Q: The site includes the target's only cysteine, in a loop beside a strand and helices. The target is an archaeal nucleotide-binding protein related to universal stress protein UspA, and the binder is an 84-residue minibinder.

Target: MDFQNILVPTDGSDNTRAAIEKAFELARIAGGRITALYVKDKGSSDGTASSAVSKVSQLGEQYGVPVEERIESGSPAAVIAGMSSEFDVIVMGTLGRTGFKKVLVGSVAETVVKNAVCPVIVVRKTE

Starting binder: DEDEDESELFAVVIGNGKDRFLFRFLIEGGVPRVKVYFDNGDPYPFPLTPEDRRELRELLRAEEDPDELLLAALEIFIEKVRRR

How does the binder sit?

A: Its first strand lies along the target's Val120 to Val122, and its second helix covers the target's Phe3, Leu26 and Ile29. All structures and outcomes here are computed predictions about the interface, not measurements.

Q: Is predicted binding lower or higher with lysine in place of the binder's Asp3?

A: Neither; essentially the same. Neither residue makes steady target contact from this loop. The starting design remains the baseline.

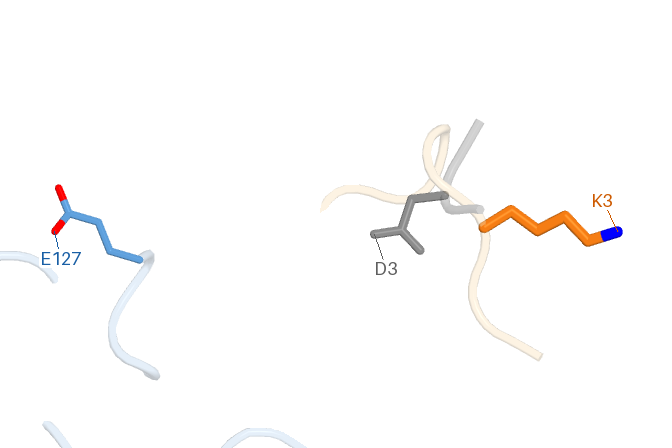
Lysine in place of Asp3 near the target's Glu127, with the old side chain gray, the new orange and target residues blue. These views use one predicted model apiece and draw its polar contacts as dashes; the text goes by what most predictions agree on, which may be fewer bonds.

Q: Is asparagine in place of Asp67 favourable for predicted binding?

A: Yes, favourable. In the second helix, aspartate forms a salt bridge with the target's Lys22 but sits near the like-charged Glu25. The pose shifts, and neutral asparagine hydrogen-bonds to both, probably relieving repulsion. This mutant becomes the baseline.

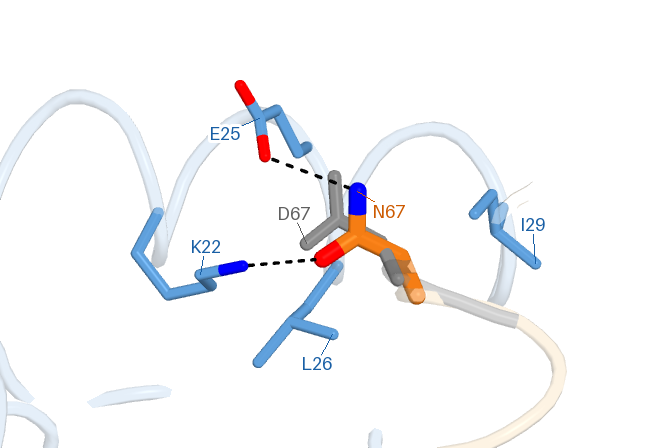
Asparagine in place of Asp67, with the target's Lys22, Glu25, Leu26 and Ile29.

Q: With glutamate in place of Val13, does modelled binding go down?

A: Yes, sharply, and no reliable pose emerges. This first-strand valine rests against the target's Val113 and pairs backbones with Val120. A charge probably suits that greasy spot poorly.

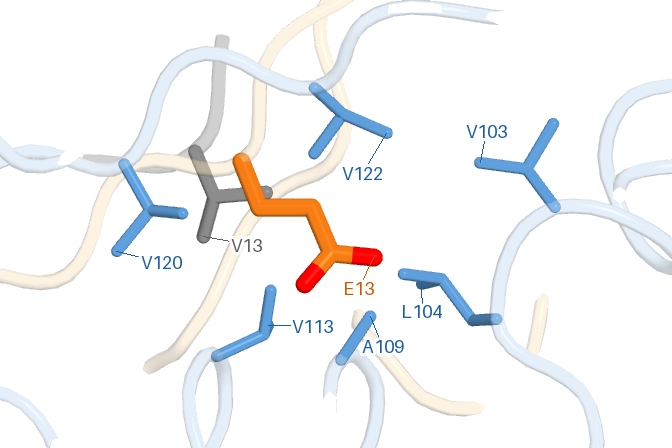
Glutamate in place of Val13, overlaid on the earlier pose, near the target's Val113, Val120 and Val122.

Q: Claim: with isoleucine in place of Val12 and phenylalanine in place of Leu22, predicted binding is about equal. True or false?

A: False; it is worse, and the pose is uncertain. Val12 lies against the target's Ile121, while Leu22, in the second strand, has no steady contact. Either larger residue could be responsible.

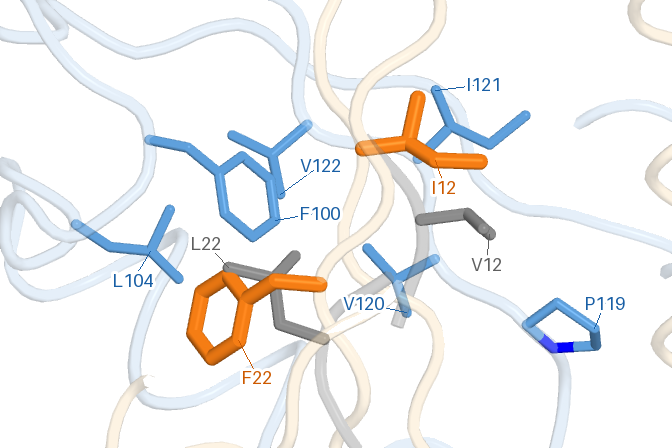
Isoleucine in place of Val12 and phenylalanine in place of Leu22, with target residues including Phe100 and Ile121.

Q: Does glutamate in place of Val13, plus tyrosine in place of Asn16, make a better predicted binder?

A: Yes, far better, and this becomes the baseline. Asn16 has no steady contact, whereas tyrosine packs against the target's Cys118 and Pro119. The strand slides by two residues: Glu13 now pairs backbones with the target's Val122, Gly15 pairs with Val120, and Ile14 takes over from Val12 against Ile121.

Since glutamate alone does badly, tyrosine appears to make the difference, perhaps by anchoring a register that moves the charge away from the target's Val113. Tyrosine alone is untested.

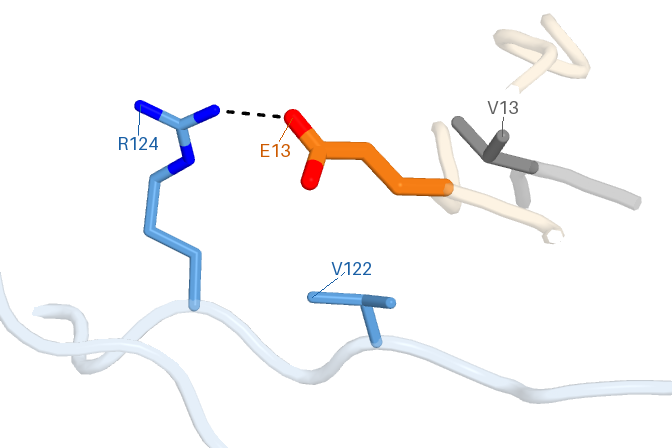
Glutamate in place of Val13, with the old binder overlaid on the new pose, beside the target's Val122 and Arg124.

Q: Does valine in place of Gly15 reduce predicted affinity?

A: Yes, greatly, leaving no dependable pose. Glycine's backbone hydrogen-bonds to the target's Val120, and a branched side chain may crowd that pairing.

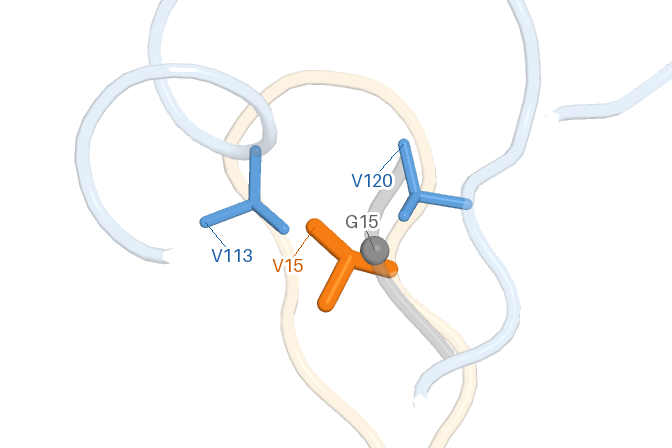
Valine in place of Gly15, with the target's Val113 and Val120.

Q: Is predicted binding lower or higher with valine in place of Phe10 and leucine in place of Ile14?

A: Much lower. Position 10 makes no steady contact either way. Ile14 packs against the target's Ile121, which leucine only grazes. Poorer fit is plausible, though the changes cannot be separated.

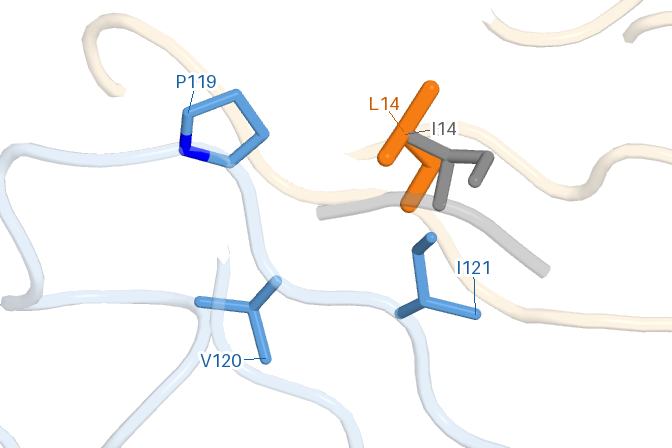
Leucine in place of Ile14, with the target's Pro119, Val120 and Ile121.

Q: Is tyrosine in place of Asn67 favourable in the predictions?

A: No, strongly unfavourable, with no trustworthy pose. Asparagine bonds to the target's Lys22 and Glu25 while nestling against Leu26 and Ile29. The ring is probably too bulky.

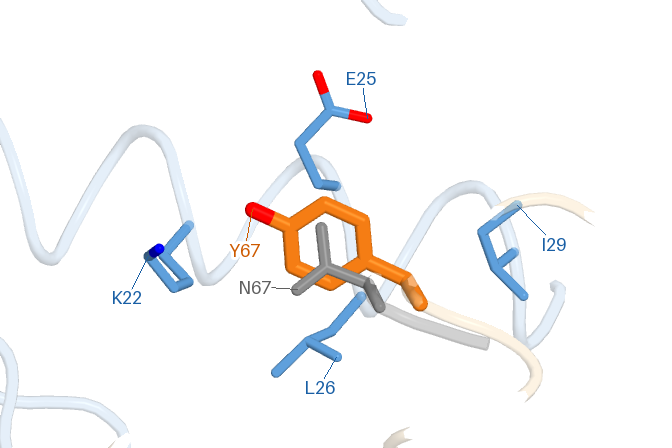
Tyrosine in place of Asn67, with the target's Lys22, Glu25, Leu26 and Ile29.

Q: With serine in place of Asn67, does computed binding go down?

A: Yes, it drops. Serine keeps the hydrogen bonds to the target's Lys22 and Glu25 but loses the packing against Leu26 and Ile29, suggesting that filling the space matters too.

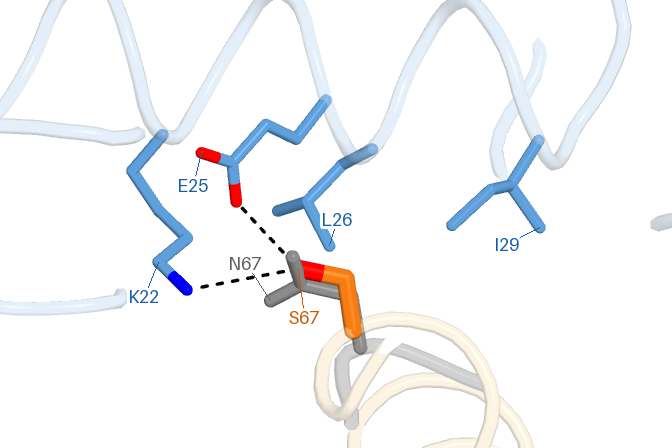
Serine in place of Asn67, with the target's Lys22, Glu25, Leu26 and Ile29.

Q: Claim: aspartate in place of Glu28 leaves predicted binding about equal. True or false?

A: True. Neither acid makes steady target contact from this second-strand position. The baseline stays.

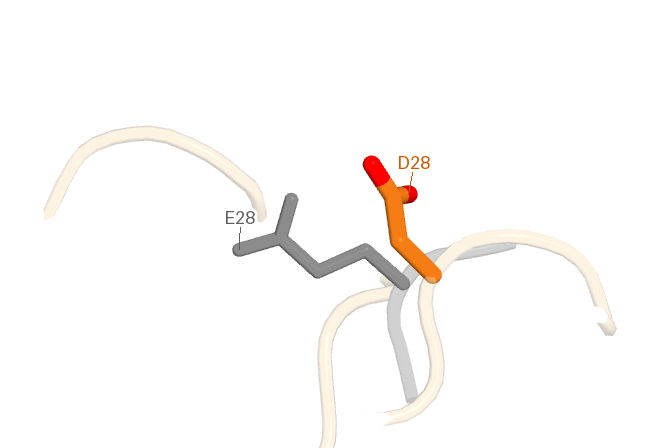
Aspartate in place of Glu28, with no target residue close enough to draw.

Q: Does arginine in place of Lys18 make a better predicted binder?

A: No, it's about the same. Both loop residues lie against the target's Lys114. Arginine adds a hydrogen bond to that residue's backbone without evident benefit, so lysine stays.

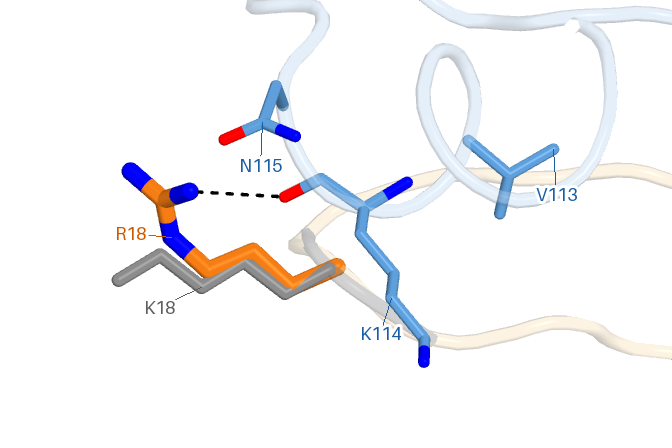
Arginine in place of Lys18, with the target's Val113, Lys114 and Asn115.

Q: Does serine in place of Asn67, plus valine in place of Ile78, reduce expected affinity?

A: Yes, it does. Serine keeps only the bond to the target's Glu25. In the second helix, the shorter valine gives up the target's Phe3 and Pro119 and touches Met1. Serine alone is already worse, so valine's share is unclear.

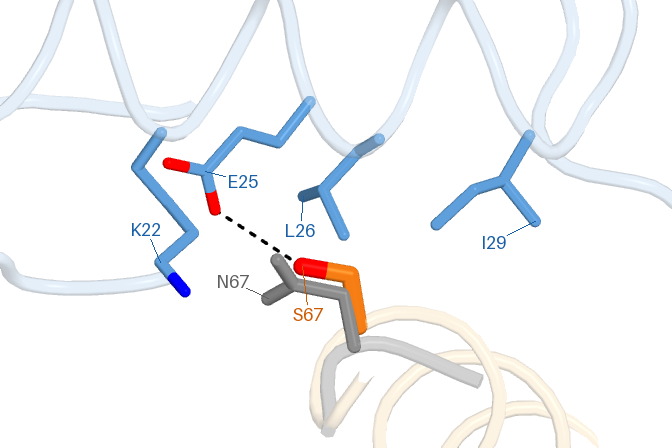
Serine in place of Asn67, with the target's Lys22, Glu25, Leu26 and Ile29.

Q: Is predicted binding lower or higher with leucine in place of Gly15 and valine in place of Leu71?

A: Far lower, with no credible pose. Leucine may obstruct the pairing with the target's Val120, and valine may fall short of Phe3, Leu26 and Ile29, which Leu71 covers. Either could explain it.

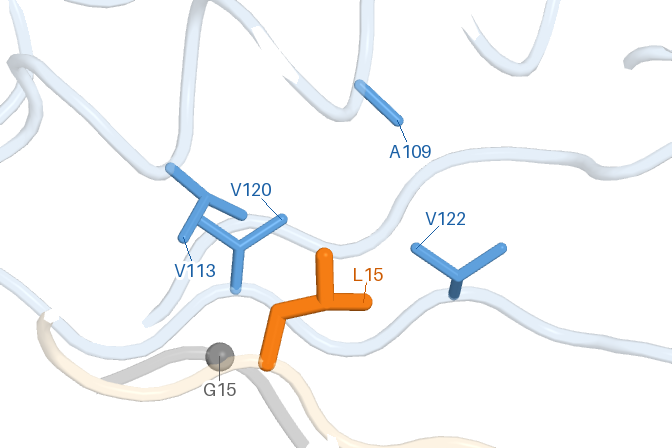
Leucine in place of Gly15, with the target's Ala109, Val113, Val120 and Val122.

Q: Is alanine in place of Val12, plus lysine in place of Glu75, favourable for modelled binding?

A: Neutral, so the baseline stays. Valine and alanine both merely brush the target's strand. Lysine keeps Glu75's contact with the target's Phe3 and removes a like charge near Asp2, but some packing is lost elsewhere.

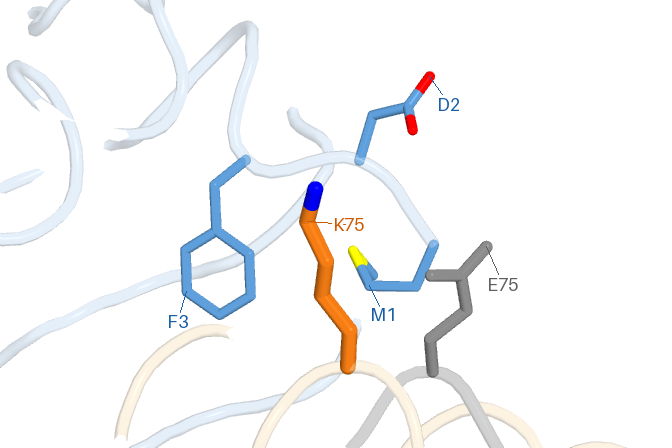
Lysine in place of Glu75, with the target's Met1, Asp2 and Phe3.

Q: With isoleucine in place of Leu70, does predicted binding go down?

A: Yes, it drops. Leucine skims the target's Leu26 and Ile121, and isoleucine skims Lys22 and Ile121. These contacts don't explain the loss, though isoleucine generally suits helices less well.

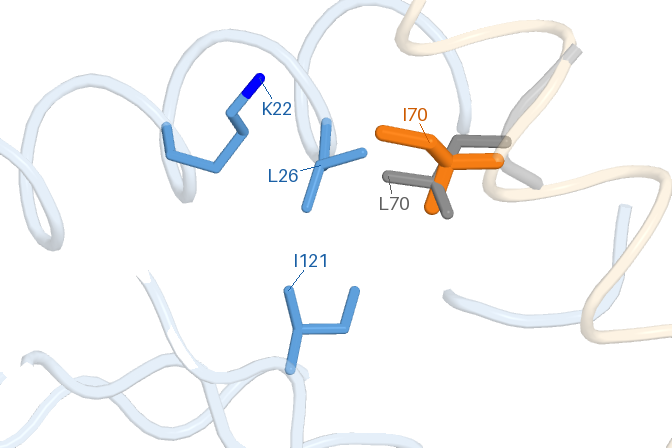
Isoleucine in place of Leu70, with the target's Lys22, Leu26 and Ile121.

Q: Claim: with aspartate in place of Glu2 and valine in place of Gly15, predicted binding is about equal. True or false?

A: False; it is far worse, and the pose is unresolved. Glu2 has no steady contact, and valine alone does similar harm, probably by disrupting the pairing with the target's Val120.

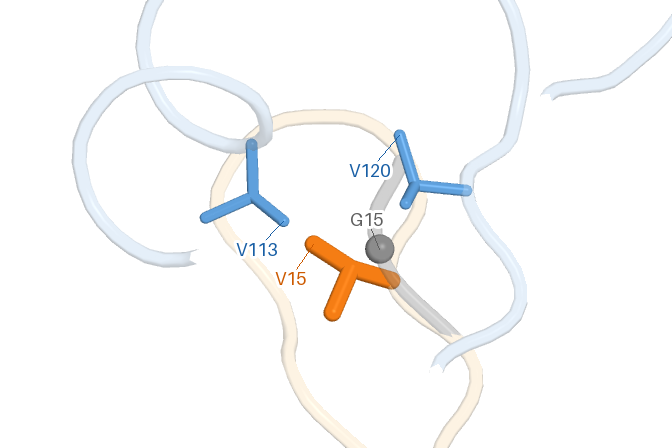
Valine in place of Gly15, with the target's Val113 and Val120.

Q: Does serine in place of Lys18, plus tryptophan in place of Ile78, make a better predicted binder?

A: No, a much worse one. Serine loses the contact with the target's Lys114. Tryptophan still meets Phe3 and Pro119, but its bulk may displace the helix, since Asn67 loses the target's Leu26. Neither change is isolated.

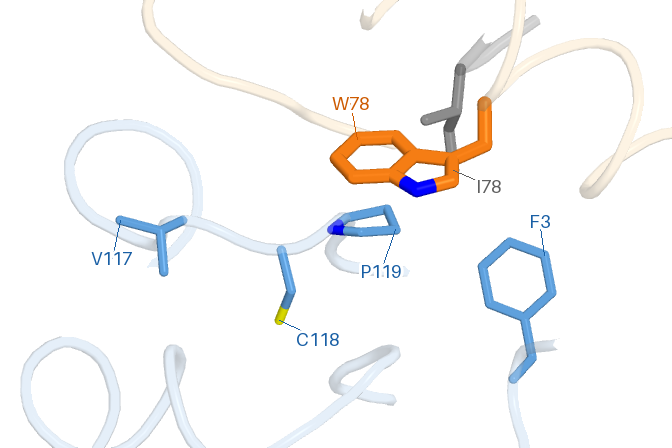
Tryptophan in place of Ile78, with the target's Phe3, Val117, Cys118 and Pro119.

Q: Does threonine in place of Ile14 reduce predicted affinity?

A: Yes, severely, and no clear pose forms. Threonine is also branched but smaller and polar, so it probably cannot replace isoleucine's hydrophobic contact with the target's Ile121.

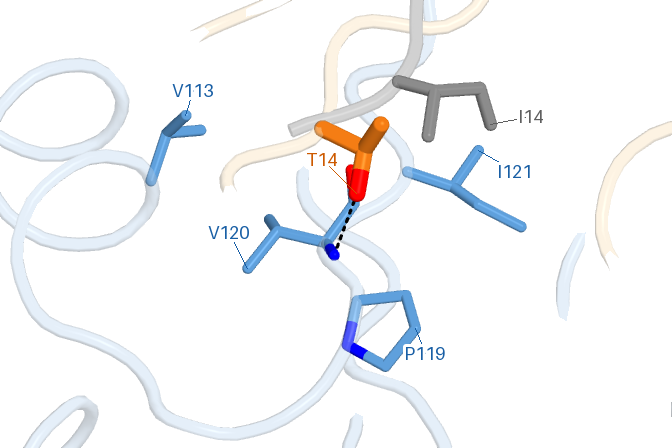
Threonine in place of Ile14, with the target's Val113, Pro119, Val120 and Ile121.

Q: Which design is best overall?

A: The mutant with asparagine in place of Asp67, glutamate in place of Val13 and tyrosine in place of Asn16. It is predicted to bind far better than the start, with a confidently modelled interface.

Final binder: DEDEDESELFAVEIGYGKDRFLFRFLIEGGVPRVKVYFDNGDPYPFPLTPEDRRELRELLRAEEDPNELLLAALEIFIEKVRRR

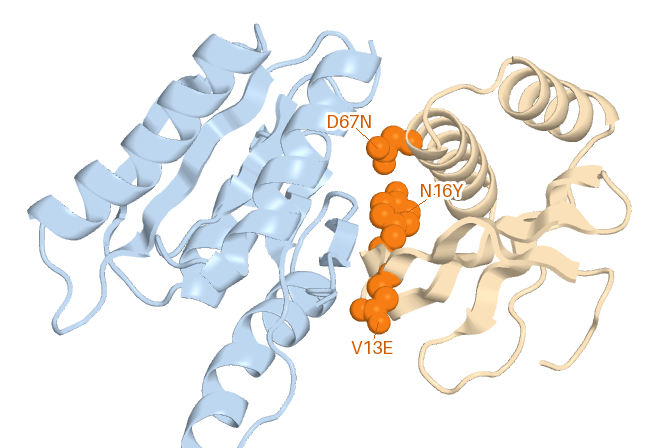
The final complex, with the target pale blue, the binder pale orange and side chains that differ from the start as orange spheres.

Q: What does this target want from a binder?

A: The predictions favour a strand paired with the target's Val120 and Val122. It carries isoleucine at 14 against the target's Ile121, glycine at 15, and tyrosine at 16 against Cys118 and Pro119. Lysine or arginine at 18 meets the target's Lys114.

In the helix, they favour neutral, mid-sized asparagine at 67, bonding to the target's Lys22 and Glu25, and leucine at 70. The binder's Leu71, Leu74 and Ile78 cover the hydrophobic patch around the target's Phe3, although none is tested alone.

They disfavour bulk at 15, a small polar residue at 14, glutamate at 13 without Tyr16, and an acidic, tiny or aromatic residue at 67. Changes at 3 and 28, which lack steady target contact, make little predicted difference.